# Mutating a minibinder against a DUF4314 protein

The target is a DUF4314 domain-containing protein from Streptomycetaceae.

Target sequence: MEPEFSVGDRIKVVLCTDEHDPIPAGATGTVTHWNPHPLVRQLGIAWDAPHAHRRLMLTLVGDGDRVARL

Starting binder: MNIAIPITRNQARRMIELLQREAAEGKKEGSDPMVIRALEELIRLLQEFLREGRSEQVFNRSIPKLVRSLFKTVLKIVREAEAQ

Predicted complex (target, then binder):
Amino acid sequence: MEPEFSVGDRIKVVLCTDEHDPIPAGATGTVTHWNPHPLVRQLGIAWDAPHAHRRLMLTLVGDGDRVARL
Amino acid sequence: MNIAIPITRNQARRMIELLQREAAEGKKEGSDPMVIRALEELIRLLQEFLREGRSEQVFNRSIPKLVRSLFKTVLKIVREAEAQ
């Protein structure tokens, strides 16, 4: 069975729901880590400029963060 | 900035039950230790919530996004079950 995300996949932020310092919609990056646990769905991303300094990971659960593939 | 999310004692108890089952299953199946630690941290926070008699769970900046995300996800599950 193929994983939903793989290291190296290209993504764009549709929605980031982080309460402190969300990454804006439209930001792009490359997947570095994917944890598919149903309650977690954590996506690690190497962000492109101008967000390359960010270390925020996304959590793609229910009402949480959303991305689109590029 | 701190975030405060109101929950009831019954909701907190139900969340703990769900999280304990997930943590136990994860340990048996060899799940990612980071996930198990996050489940256990959330259990600890909810147990403290109950002991202190609070009406809101407060998250400051020191609480990891994964733990906050788990809280909201599990709370949604419990609230939806209450609506049945």

Every structure and every effect on binding described here is a computed prediction, not a measurement.

## Step 1: N60D

Problem: With the starting binder as the reference, is N60D a gain, a loss or neutral for binding?

Solution: A predicted gain. Binder loop residue Asn60 only grazes the target's His20, as does Asp60, so the contacts don't explain the improvement. This variant becomes the reference.

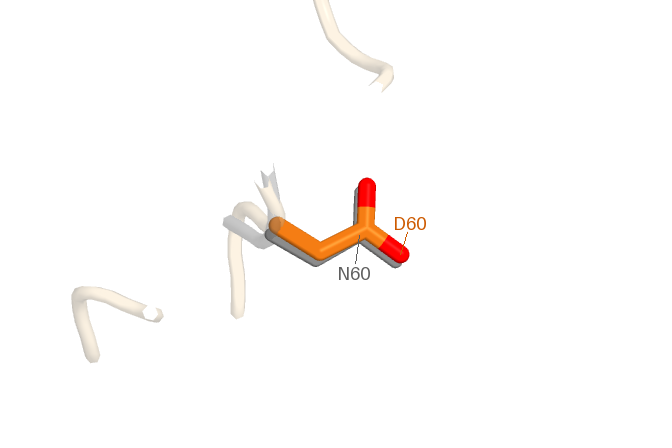
N60D, with the old side chain gray and the new one orange; target residues, blue in other close-ups, are too distant to appear. Dashes in these pictures mark polar contacts in a single prediction; the text follows the consensus of the predictions, so the two can differ.

## Step 2: K76H

Problem: Does the binder hold the target better with K76H?

Solution: No, predicted binding is worse. Lys76, on binder helix 3, forms a salt bridge with the target's Asp63. Histidine, shorter and mostly uncharged, makes no lasting contact. The reference keeps lysine.

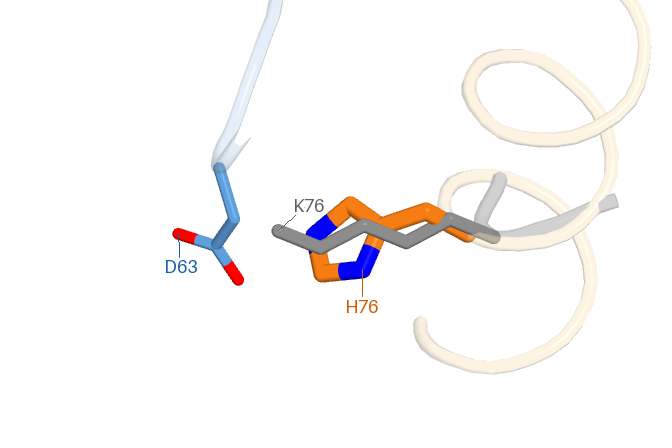
K76H beside the target's Asp63.

## Step 3: E22P

Problem: If the E22P variant were built, would it beat the reference?

Solution: Probably not; it is expected to fall far short. Glu22, on binder helix 1, rests against the target's Leu39. With proline, the binder cannot be placed reliably, perhaps because proline lacks the backbone hydrogen that helices depend on. Glu22 stays.

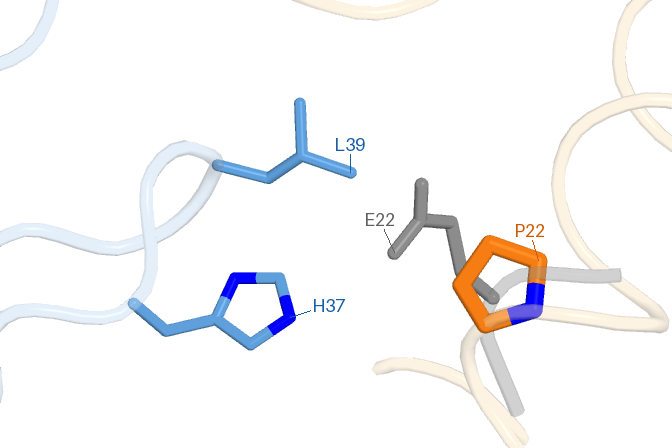
E22P overlaid on the reference pose, with the target's His37 and Leu39.

## Step 4: D60T

Problem: What does D60T do to binding strength?

Solution: Predicted strength drops sharply. The binder's Asp60 only brushes the target's His20, yet threonine leaves no convincing complex. The loop may need a shape that aspartate and asparagine allow but beta-branched threonine resists. Asp60 stays.

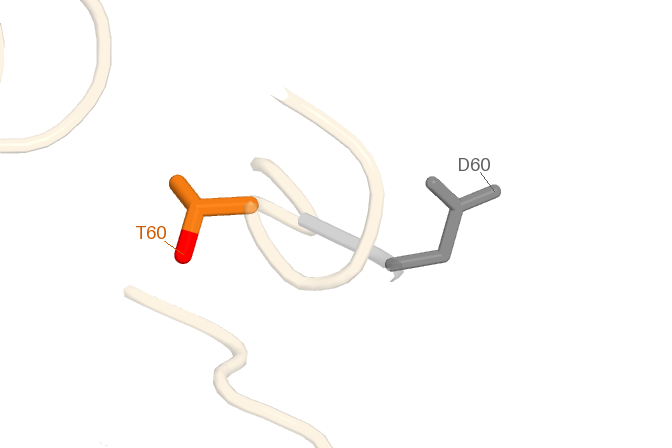
D60T overlaid on the reference pose, with no target residue near enough to draw.

## Step 5: R68V

Problem: Is R68V good or bad for binding?

Solution: Very bad, by prediction. Arg68, on binder helix 3, forms salt bridges with the target's Asp18 and Glu19. Valine has neither the charge nor the reach for these, and the binder's placement becomes uncertain. The mutation is dropped.

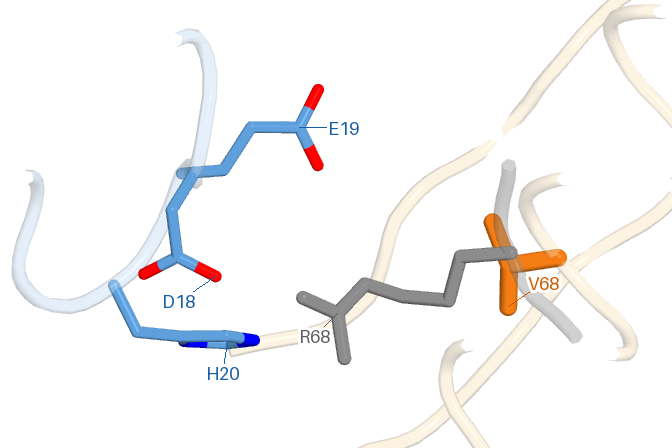
R68V with the target's Asp18, Glu19 and His20.

## Step 6: K65E

Problem: Does K65E count as a gain, a loss or neutral?

Solution: A large predicted loss. Lys65, on binder helix 3, lies against the target's Asp18 and Leu56 and forms a salt bridge with its Asp65. Glutamate yields no reliable complex, plausibly because the two aspartates repel it. Lys65 stays.

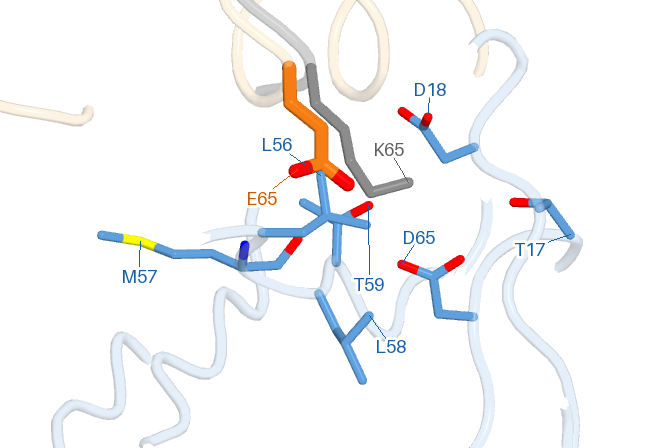
K65E overlaid on the reference pose, with target residues including Asp18, Leu56 and Asp65.

## Step 7: S31E

Problem: Is binding better with S31E?

Solution: Yes, it is predicted to be better. Binder loop residue Ser31 has no stable partner, whereas the longer Glu31 hydrogen-bonds to the target's Asn35, apparently taking over from the binder's Asp32, which loses that bond. The target's His37 also gains a hydrogen bond with binder Glu22 and loses its packing against binder Val35, so the benefit may reflect the whole rearrangement. S31E joins N60D in the reference.

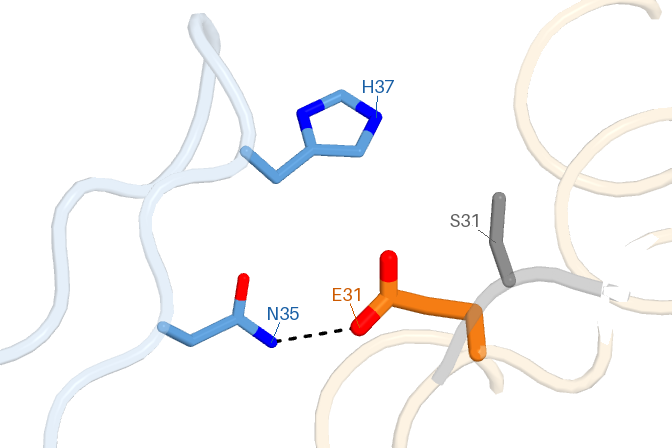
S31E with the target's Asn35 and His37.

## Step 8: K76R

Problem: Would a K76R variant outperform the reference?

Solution: Probably not; they are predicted to be about even. The binder loses Lys76's salt bridge to the target's Asp63, and arginine only skims target residues Val61, Gly62 and Asp63. A nearby positive charge may be enough. The reference is unchanged.

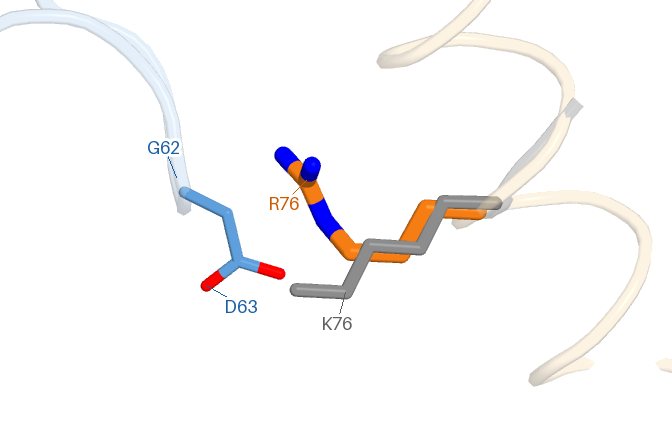
K76R with the target's Gly62 and Asp63.

## Step 9: V35Y

Problem: How does V35Y affect binding strength?

Solution: Computed strength falls steeply. Val35, on binder helix 2, makes a compact hydrophobic contact with the target's Val40. Tyrosine gives no dependable binding arrangement, probably because its ring is too bulky here. Val35 stays.

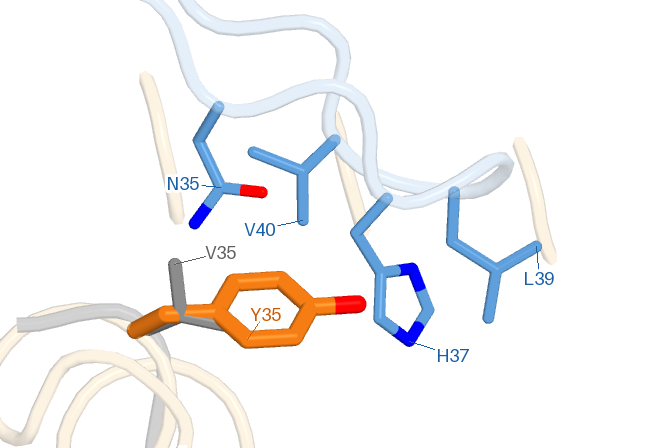
V35Y overlaid on the reference pose, with the target's Asn35, His37, Leu39 and Val40.

## Step 10: R68I

Problem: Good or bad for binding: R68I?

Solution: Predicted to be very bad. Isoleucine cannot replace binder Arg68's salt bridges to the target's Asp18 and Glu19, and no clear bound position emerges. As with valine, a hydrophobic side chain seems ill suited to this acidic pair. Arg68 stays.

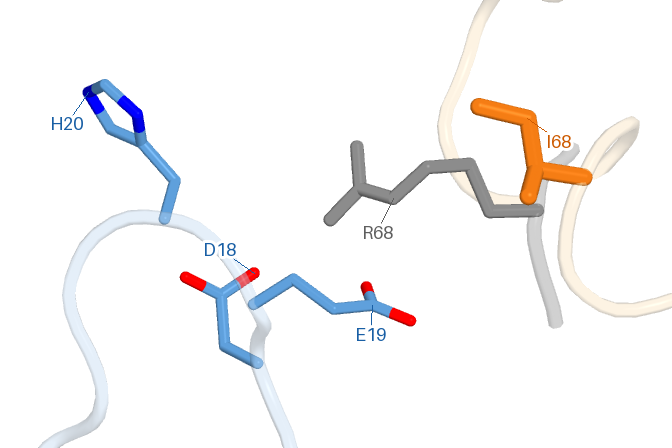
R68I with the target's Asp18, Glu19 and His20.

## Step 11: M1S

Problem: Is M1S a gain, a loss or neutral?

Solution: Neutral, in the prediction. Met1, at the binder's N-terminus, lightly touches the target's Glu19 and His20, while serine brushes only His20. There seems to be little to lose here. The reference keeps methionine.

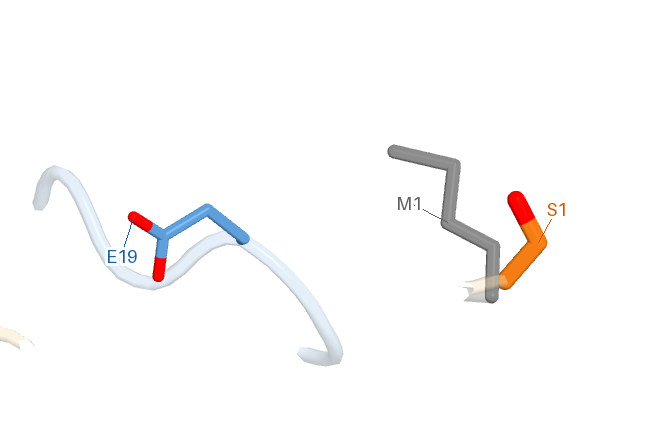
M1S beside the target's Glu19.

## Step 12: L66K

Problem: Does L66K improve binding?

Solution: No, modelled binding is far worse. Leu66, on binder helix 3, sits against the target's Val40. With lysine the complex becomes uncertain, likely because burying a charge against a hydrophobic surface is costly. Leu66 stays.

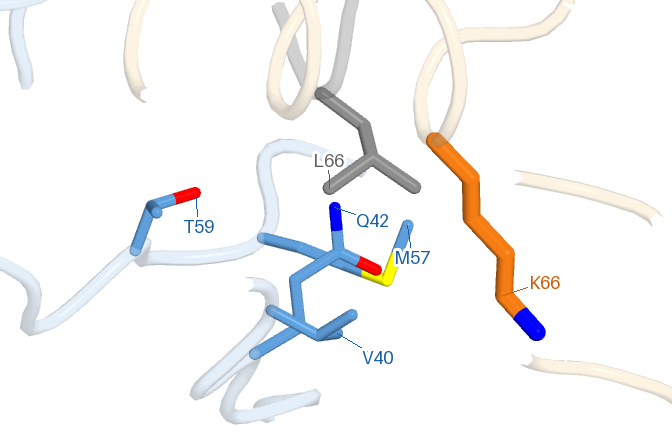
L66K with the target's Val40, Gln42, Met57 and Thr59.

## Step 13: D32H

Problem: If built, would the D32H variant bind better than the reference?

Solution: Probably not; it is expected to fall short. Binder loop residue Asp32 now only grazes the target's His33 and Asn35, and so does histidine, leaving the decline unexplained by contacts. Aspartate may help stabilize the start of binder helix 2, and it stays.

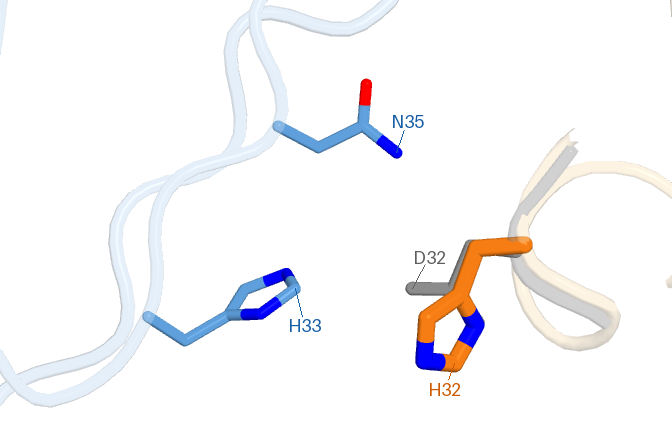
D32H with the target's His33 and Asn35.

## Step 14: K76Y

Problem: What is the impact of K76Y on binding strength?

Solution: Predicted strength decreases greatly. Binder Lys76's salt bridge to the target's Asp63 disappears, and tyrosine finds no consistent partner. New packing between binder Thr73 and target Val61 apparently cannot make up for the missing charge. Lys76 stays.

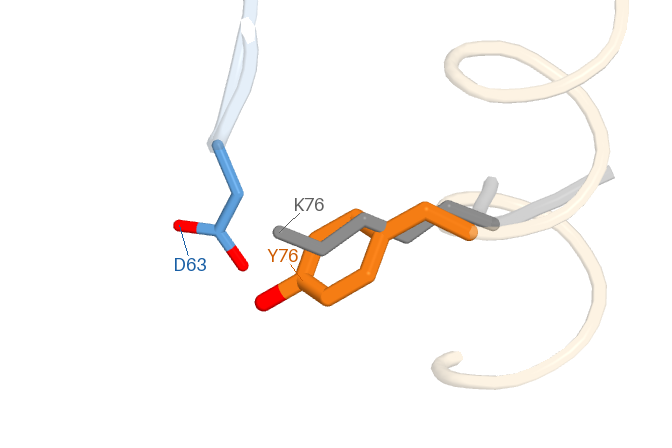
K76Y beside the target's Asp63.

## Step 15: M34L

Problem: Is M34L good or bad for binding?

Solution: Bad, as modelled. Met34, on binder helix 2, just reaches the target's Gln42 and Met57, while leucine keeps no lasting contact. Methionine's longer, more flexible side chain may be what spans the gap. Met34 stays.

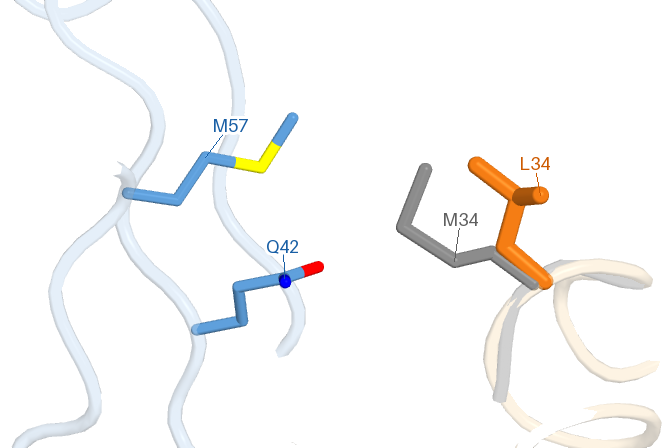
M34L with the target's Gln42 and Met57.

## Step 16: K72F

Problem: Gain, loss or neutral: which is K72F?

Solution: A large computed loss. Lys72, on binder helix 3, forms a salt bridge with the target's Glu19, whereas phenylalanine has no stable contact. An uncharged ring presumably offers this acidic loop little. Lys72 stays.

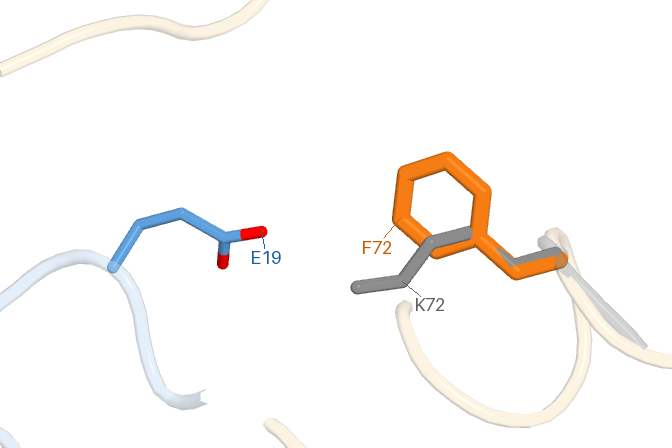
K72F beside the target's Glu19.

## Step 17: R61K

Problem: Does the binder do better with R61K?

Solution: No, predicted binding is worse. Binder loop residue Arg61 leans on the target's His20. Lysine keeps both the contact and the charge, so neither explains the result. Arginine's flat guanidinium group may fit the histidine ring better. Arg61 stays.

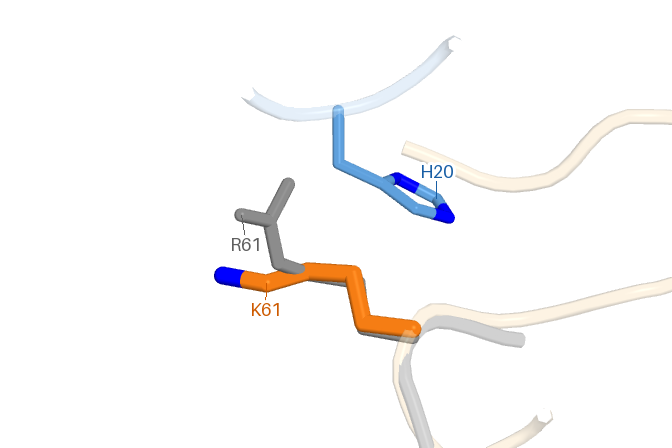
R61K beside the target's His20.

## Step 18: R61G

Problem: Would an R61G variant beat the reference?

Solution: Probably not; it is predicted to fall short. Binder Arg61's packing against the target's His20 dwindles to a faint touch with glycine, which has no side chain and may also loosen the loop. The reference stands.

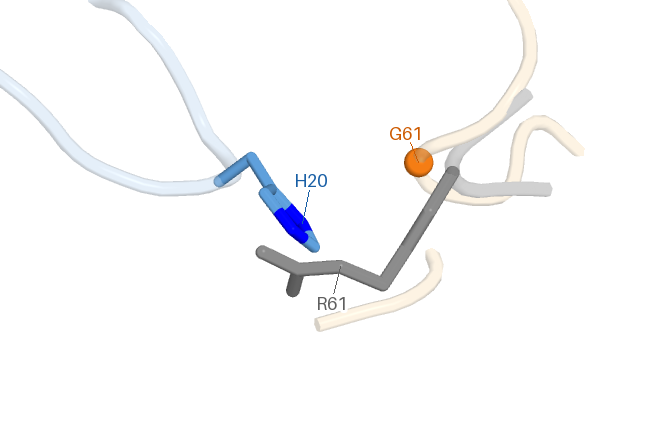
R61G beside the target's His20.

## What this target wants from a binder

The best design carries N60D and S31E. It has a confidently modelled interface and is predicted to bind far better than the starting binder.

Final binder: MNIAIPITRNQARRMIELLQREAAEGKKEGEDPMVIRALEELIRLLQEFLREGRSEQVFDRSIPKLVRSLFKTVLKIVREAEAQ

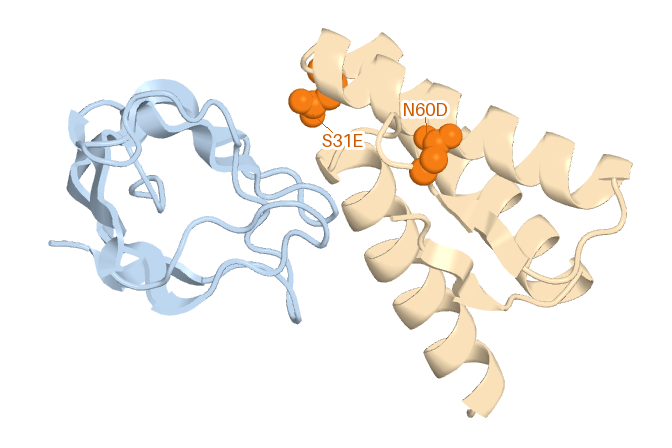
The final complex, with the target pale blue, the binder pale orange and the binder's mutated Glu31 and Asp60 as orange spheres.

The predictions favor a stripe of positive charge along binder helix 3, facing the target's acidic loops. Lys65 pairs with target Asp65, Arg68 with target Asp18 and Glu19, Lys72 with target Glu19, and Lys76 with target Asp63. Arginine serves about as well at position 76.

Beside this stripe, they favor modestly sized hydrophobic side chains, binder Val35 and Leu66, against the target's Val40. Binder Leu70 and Thr73 also rest on target Leu39, binder Ile3 meets target Glu19, and binder Ser69 hydrogen-bonds to target Thr59, though no step tests these four positions.

Around the edges, the preferred binder residues are Glu31 and Glu22, which hydrogen-bond to the target's Asn35 and His37 respectively, and Arg61, which lies against its His20. The binder's Asp60, Asp32 and Met34 are favored despite little direct contact.

The predictions argue against removing or reversing the stripe's charges, adding bulk at binder position 35 or charge at 66, and placing proline at 22 or threonine at 60. Even conservative mutations such as R61K and M34L carry a predicted cost.